# Tuning a nanobody against sigma-70

The target, RNA polymerase subunit sigma-70 from Alphaproteobacteria: MPMACPTNTLEPELSEDADQRYMQAVELLGGALARLAAGYEADCAERQDLLQNIHLQLWRSLTSFDGRCSLRTWAYRVAHNVAADHVARARRWTHTVGLDDFEDHDPVDPKPSPETELAERQALSRVHAILQRLGPIDRQVMILYLEDESAATIAEVSGLSAGAVATRIHRVKRLIADRFKMGAAR

The starting binder, a 121-residue nanobody: QVQLVESGGGLVQAGGSLRLSCAASGYTSGIVIMGWFRQAPGKEREGVAAMSSFSGRTLYADSVKGRFTISRDKGKNTVYLQMDSLKPEDTATYYCAADAYTGLYTSELHWGQGTQVTVSS

A model of the two together, with the target as the first chain:
Amino acid sequence: MPMACPTNTLEPELSEDADQRYMQAVELLGGALARLAAGYEADCAERQDLLQNIHLQLWRSLTSFDGRCSLRTWAYRVAHNVAADHVARARRWTHTVGLDDFEDHDPVDPKPSPETELAERQALSRVHAILQRLGPIDRQVMILYLEDESAATIAEVSGLSAGAVATRIHRVKRLIADRFKMGAAR
Amino acid sequence: QVQLVESGGGLVQAGGSLRLSCAASGYTSGIVIMGWFRQAPGKEREGVAAMSSFSGRTLYADSVKGRFTISRDKGKNTVYLQMDSLKPEDTATYYCAADAYTGLYTSELHWGQGTQVTVSS
């Protein structure tokens, strides 16, 4: 089912509404979009490029937003599609150029931090490892689940039925539990 | 639509240098990565070097590391491939390529016409 209809040239007020919707989306979802980018790209510099592209394409897309879905759903769909394209593009260039894959290593030289900040960083690294192994649909569901999005929102964003969402959430919960349990034992 | 025009190919003796240029025109703001591929007679096309549009990070094939350098101008619409210490095995048609958005969030490769590099012994 198409998500949006083409829009005609808008009145200046409607153009300002598109800019206001972008600012609203950033205020509401900015942190979520950054975490989404981290779910698709482990390298810090490439992650910044991905996040910049997500914001650019989201901003461009809102001139076409017609309200047939929520702004939240729209923003997540754009972000996931841009991120999926980013992964496909990176694979194309890495394989054809033959680059040694050091992009998976974070360029980390942080100042000493409290132990709670270190534990949080290690937990995020485990989540990223899980996300990197998932297929596109499961990754999308997992990212949205970790953002505490409702099953209804996850179904709307992903296009899955309610039953399919529930099944995938159950699988995601087990993956998270197993990886944190395994990582804690180490 | 992105359009790519290469220049700078030619005949050079082994150990010599050449500098290739690729000028992009059209919808250049949608370019997310630019780079160079090459194809020798009877071989498949292979990647040589690439550069990300935002960060400027570079990728090089192992066979050219230390000898070739990709760079760009301030406008970021022209990329260069400086080829030093050329070897006969570098003989190929060199193609500029760009990954650029064709829709809202889909990108694909666009190709230049190619420029011949011939390295004689």

The site is mostly helical. The binder's CDR2 faces the target's acidic Asp43, Glu46 and Asp49, while CDR3 reaches the target's Gln57, Asp85, Arg89 and Arg92. Several binder side chains gather around the target's Trp93.

Structures and outcomes alike are in silico predictions from a model of the interface, not measurements. Numbering is sequential along each chain, with no antibody scheme. Each step mutates the best binder so far, called the reference.

## Step 1: Tyr101Gly and Leu104Tyr

What happens when CDR3 loses one ring and gains another?

Prediction: The variant underperforms the starting design in silico. Tyr104 keeps leucine's contact with the target's Ser61 and adds Arg60, but Gly101 has no side chain to rest against the target's Gln57. A backbone hydrogen bond from framework Gly47 to the target's Thr96 also disappears.

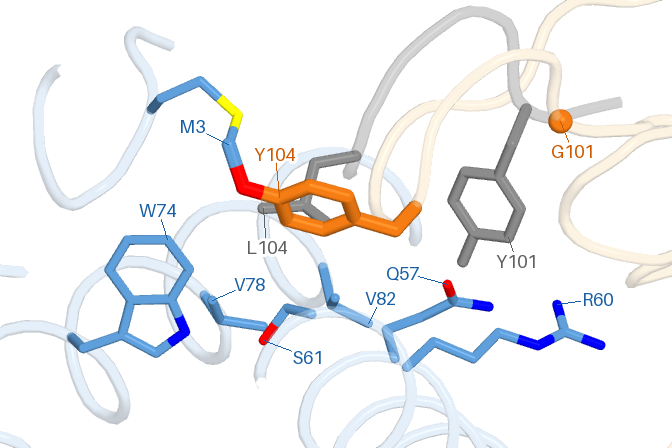
Leu104Tyr and Tyr101Gly near the target's Gln57, Arg60 and Ser61, with old side chains gray, new ones orange and target residues blue. In every panel, a dashed line is a polar contact in that particular model; only those that persist from model to model count as bonds in the text.

## Step 2: Asp99Glu and Tyr105Trp

How do two larger CDR3 side chains fare?

Prediction: This design is predicted to bind better and becomes the reference. Glu99 keeps the salt bridge to the target's Arg92 and hydrogen bond to Trp93, and now also packs against that ring.

Tyr105 touched only the target's Asn81. Trp105 spans its helical Val78, Asn81 and Val82 and loop residues Pro6, Thr7 and Asn8. The backbones of binder residues 104 and 105 now hydrogen-bond to that Asn8. The broad indole plausibly holds loop and helix together, though neither mutation is tested alone.

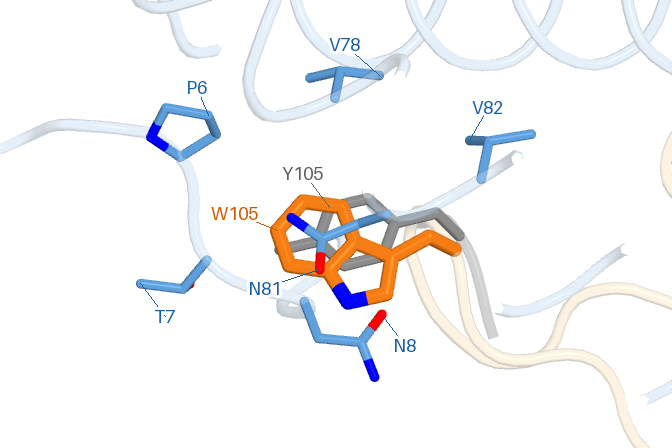
Tyr105Trp beside the target's Pro6, Asn8, Val78 and Val82.

## Step 3: Ile33Val, Phe54Ile and Ser55Asn

What comes of trimming CDR1 while reshaping the CDR2 tip?

Prediction: Binding is predicted to be far worse, and no reliable pose emerges. In the reference, Ile33 touches the target's Trp93, Phe54 lies against its Asp49 and Gln52, and Ser55 hydrogen-bonds to that aspartate. Losing the flat ring or compact hydroxyl may spoil the fit.

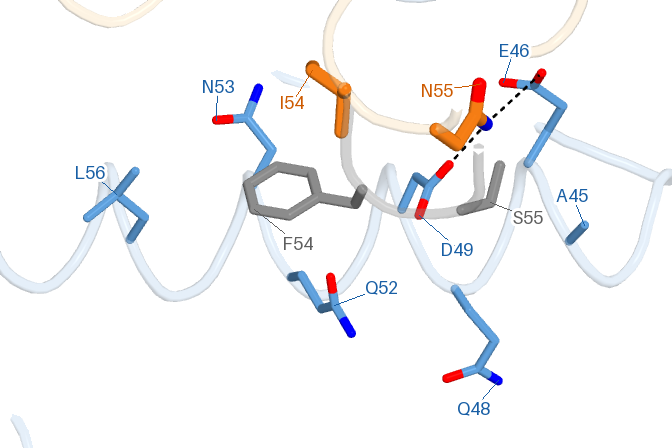
Phe54Ile and Ser55Asn near the target's Asp49 and Gln52.

## Step 4: Leu104Trp and Ser107Lys

How does CDR3 respond to an indole and a positive charge?

Prediction: The variant badly underperforms in silico, with no convincing placement. Leu104 had sat against the target's Asn8, Arg60 and Ser61, where tryptophan may be too bulky. Ser107 had hydrogen-bonded to the target's Asp85 and Arg89. Lysine could suit the acid but repel the arginine.

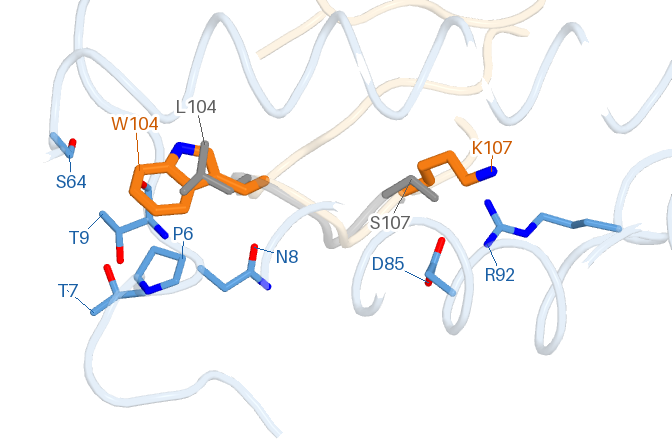
Leu104Trp and Ser107Lys with the target's Asn8, Asp85 and Arg92.

## Step 5: Ala50Pro and Leu104Ala

What about proline in CDR2 and alanine in CDR3?

Prediction: The pair is predicted to bind much worse. Pro50 meets the target's Trp93, as alanine did. Ala104, however, loses leucine's packing and the backbone hydrogen bonds to the target's Asn8 and Gln57. The leucine may be what holds that backbone in place, although proline could also distort CDR2.

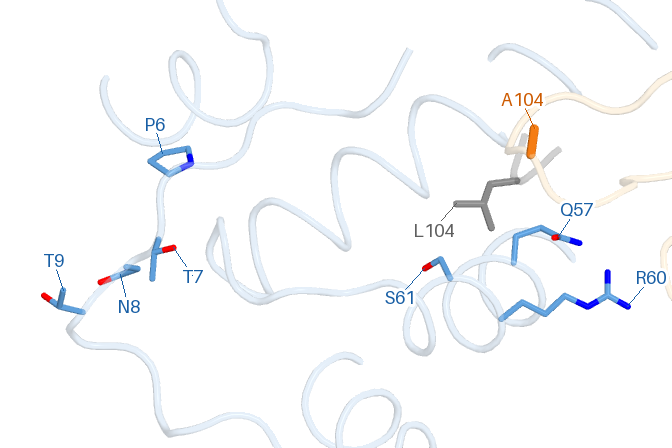
Leu104Ala near the target's Asn8, Gln57, Arg60 and Ser61.

## Step 6: Ile33Leu, Ser52Tyr and Arg57Lys

What follows from swapping leucine into CDR1, and tyrosine and lysine into CDR2?

Prediction: The trio outperforms the reference in silico and replaces it. Ser52 only grazed the target's Glu46 and Asp49, whereas Tyr52 packs against both and hydrogen-bonds to the glutamate. Lys57 preserves arginine's salt bridges to the target's Asp43 and Glu46, and Leu33 stays on the target's Trp93. Tyrosine's longer reach is a likely contributor, but the credit cannot be separated.

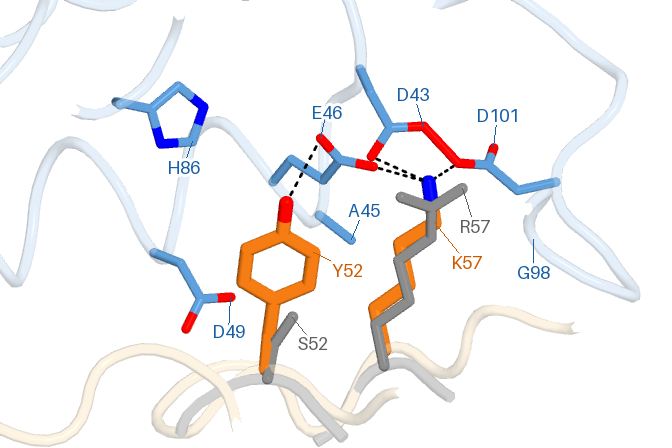
Arg57Lys and Ser52Tyr facing the target's Asp43, Glu46 and Asp49.

## Step 7: Tyr27Gly, Gly30Arg and Leu104Gly

What do two new glycines and an arginine do?

Prediction: Predicted binding is worse, and the pose shifts. In CDR1, Gly27 gives up tyrosine's packing and hydrogen bond with the target's Arg60, while Arg30 brings a like charge close to it. In CDR3, Gly104 only brushes the target's Asn8, losing leucine's packing and the backbone hydrogen bonds.

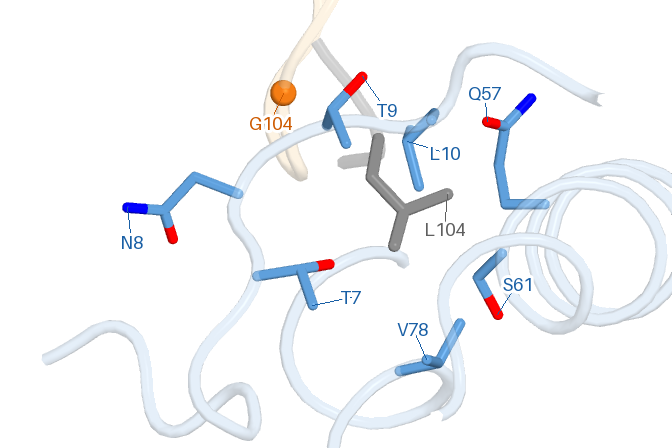
Leu104Gly near the target's Asn8, Leu10, Gln57 and Ser61.

## Step 8: Ala50Leu and Lys57Gly

How does CDR2 take growing one side chain and removing another?

Prediction: The design falls far below the reference in silico and finds no dependable pose. Glycine cannot make Lys57's salt bridges to the target's Asp43 and Glu46. Ala50 already touches the target's Trp93, so leucine may crowd it.

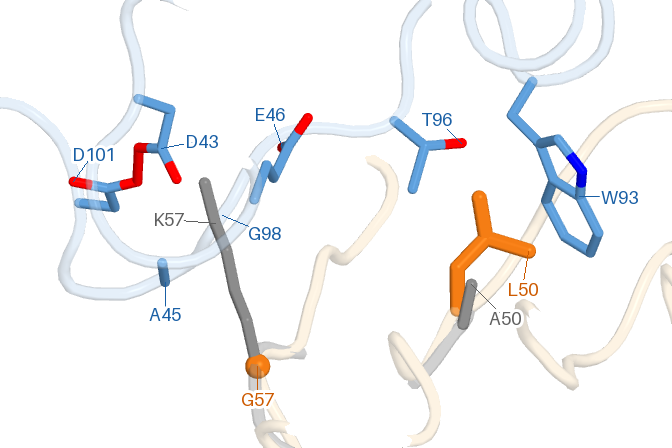
Lys57Gly and Ala50Leu, overlaid on the reference pose, near the target's Asp43, Glu46 and Trp93.

## Step 9: Phe54His, Lys57Ile and Leu109Tyr

What if two polar rings arrive and a charge leaves?

Prediction: Far worse binding is predicted, with the placement unresolved. Isoleucine cannot pair with the target's acids as Lys57 does. The other mutations alter Phe54's surface against the target's Gln48, Asp49 and Gln52, and add bulk where CDR3's Leu109 meets the target's Trp93. Any of them could contribute.

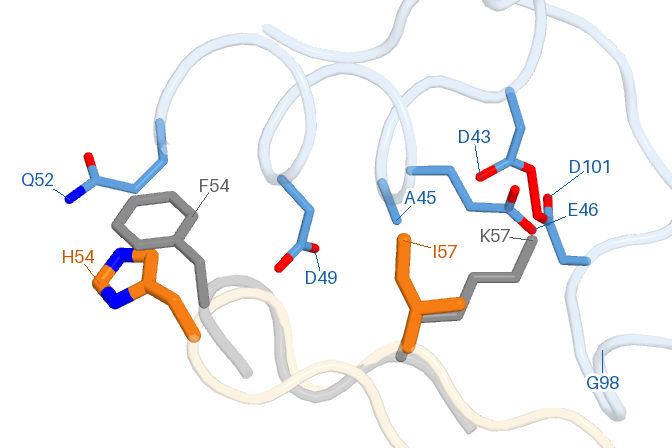
Lys57Ile and Phe54His, overlaid on the reference pose, near the target's Asp43, Glu46, Asp49 and Gln52.

## Step 10: Gly35Arg and Ala97Phe

What happens when two tiny residues become large?

Prediction: The variant is predicted to bind much worse, and the model cannot place it reliably. CDR1's Gly35 skims the target's Trp93 and CDR3's Ala97 packs against it. Their small size probably leaves room for the indole, which arginine and phenylalanine would take away.

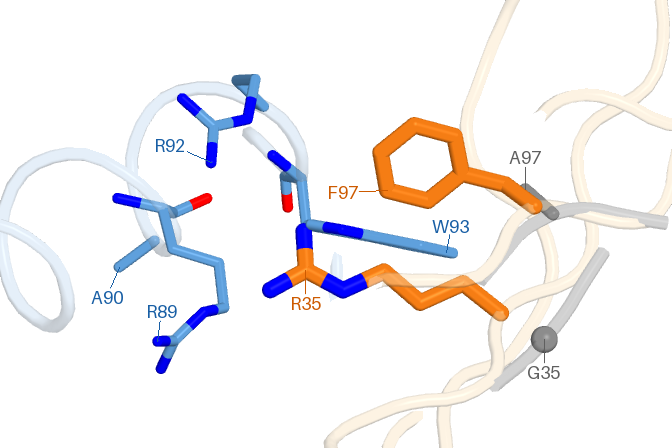
Gly35Arg and Ala97Phe, overlaid on the reference pose, by the target's Arg89 and Trp93.

## Step 11: Tyr27Asp, Ser55Asp and Glu99Asp

How does an aspartate in each CDR fare?

Prediction: This design underperforms heavily in silico and lacks a credible pose. Asp55 replaces a hydrogen-bond partner of the target's Asp49 with a like charge, a plausible liability. Asp27 removes the ring lying on the target's Arg60. Asp99 shortens the acid, though it reached the target's Arg92 in the starting design.

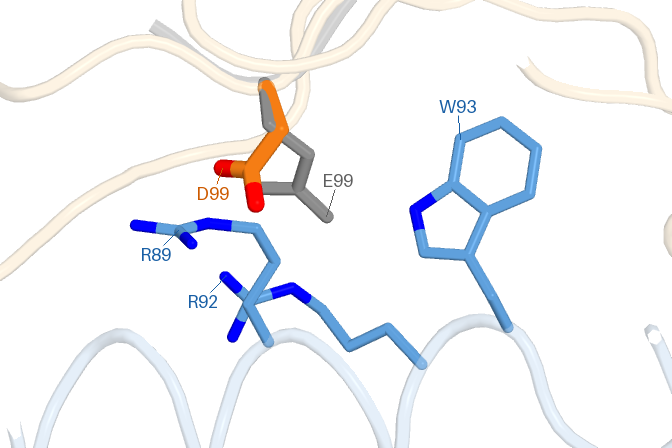
Glu99Asp, overlaid on the reference pose, with the target's Arg89, Arg92 and Trp93.

## Step 12: Gly30Arg and Tyr101Arg

What does arginine do in both CDR1 and CDR3?

Prediction: Modelled binding is far worse, without a trustworthy pose. Gly30 had no lasting target contact, while Tyr101 packed against the target's Asn53 and Gln57. Losing that ring may hurt, as may positive charge near the target's Arg60, where Arg30 sat in step 7.

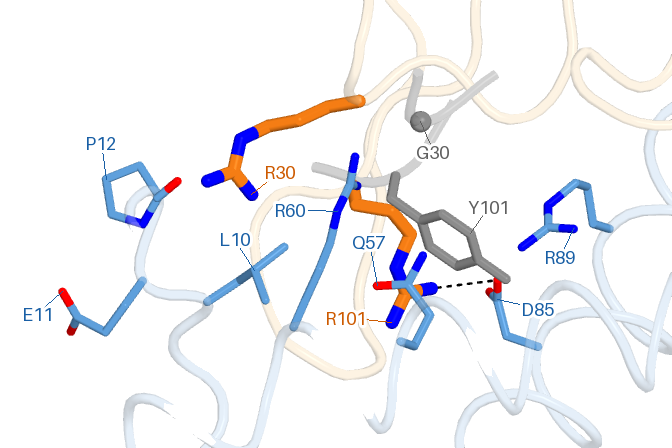
Tyr101Arg and Gly30Arg with the target's Gln57, Arg60, Asp85 and Arg89.

## Step 13: Leu33Ile, Trp105Tyr and Thr106Gly

What comes of two reversions and a CDR3 glycine?

Prediction: The reference outperforms this variant in silico. Ile33 keeps the target's Trp93 and adds Arg89. Tyr105, though, trades tryptophan's broad loop and helix contacts for the target's Met3 alone, and Gly106 loses threonine's hydrogen bonds to the target's Asn8. A looser hold on that loop probably explains the drop.

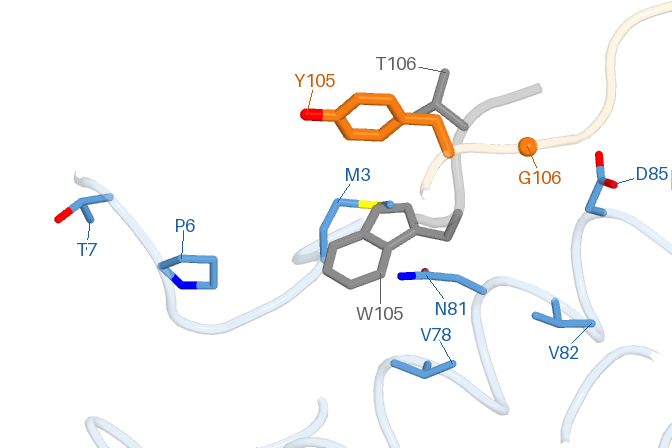
Trp105Tyr and Thr106Gly near the target's Met3, Pro6, Val82 and Asp85.

## Step 14: Leu59Gln, Gly103Val and Thr106Gln

How do two glutamines and a valine compare?

Prediction: They are predicted to bind worse. In CDR2, Gln59 exchanges leucine's packing on the target's Thr96 for a hydrogen bond to Glu46. In CDR3, Val103 makes little contact, much like glycine, and Gln106 loses the hydrogen bonds to the target's Asn8. Threonine's short reach may suit that loop better.

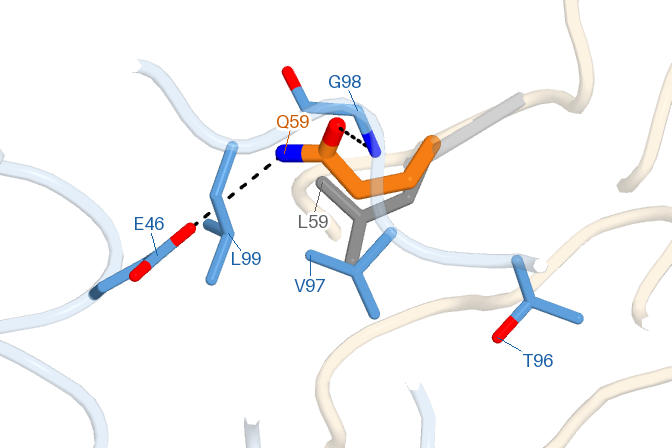
Leu59Gln with the target's Glu46, Thr96 and Val97.

## Step 15: Ser29Phe and Ser55Asn

What happens when serines in CDR1 and CDR2 grow?

Prediction: The design underperforms by a wide margin in silico, in a shifted pose. Ser29 made little contact, whereas Phe29 reaches the target's Leu10 and Arg60. Asn55 hydrogen-bonds to the target's Asp49 and Gln52, but loses serine's backbone bond to Asp49 and packing on Ala45. The binder's Tyr27 also leaves the target's Arg60. The new contacts apparently fail to offset these losses.

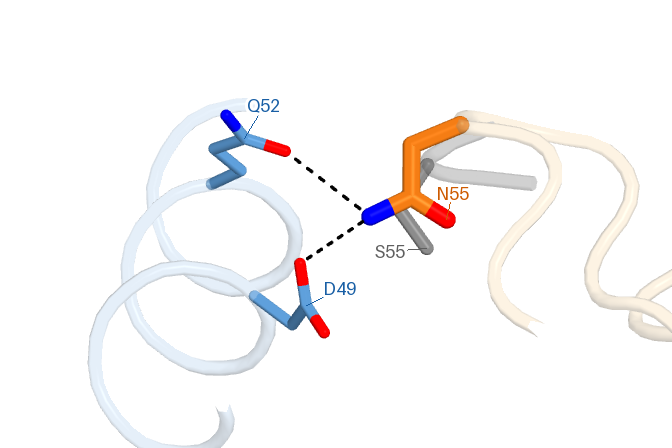
Ser55Asn by the target's Asp49 and Gln52, with the old binder overlaid on the new pose.

## The resulting design

The best design overall comes from step 6: QVQLVESGGGLVQAGGSLRLSCAASGYTSGIVLMGWFRQAPGKEREGVAAMYSFSGKTLYADSVKGRFTISRDKGKNTVYLQMDSLKPEDTATYYCAAEAYTGLWTSELHWGQGTQVTVSS

It carries Ile33Leu, Ser52Tyr, Arg57Lys, Asp99Glu and Tyr105Trp. It is predicted to bind far better than the start, though confidence in its interface is only moderate.

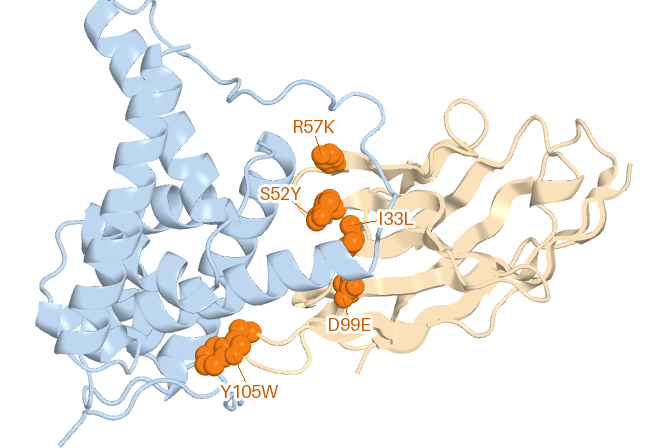
The final complex, with the target pale blue, the binder pale orange and mutated side chains as orange spheres.

## What this target wants

Every step changes several residues, so preferences at single positions are inferences.

In CDR3, the predictions favor a broad tryptophan at 105, spanning the target's N-terminal loop and the helix around Val82. Leu104 and Thr106 flank it and hydrogen-bond to the target's Asn8. Tyr101 supplies a ring against the target's Gln57, Ser107 a hydroxyl for its Asp85, and Glu99 an acid for its Arg92.

Facing the target's acidic patch, they favor a positive charge at binder position 57, aromatic rings at 52 and 54, and a compact serine at 55. Around the target's Trp93, they favor leucines at binder positions 33 and 109 and small residues at 35, 50 and 97.

They weigh against crowding that tryptophan, resizing the binder's Leu104, stripping its Tyr27 off the target's Arg60, or placing like charges beside the target's Asp49 or Arg60.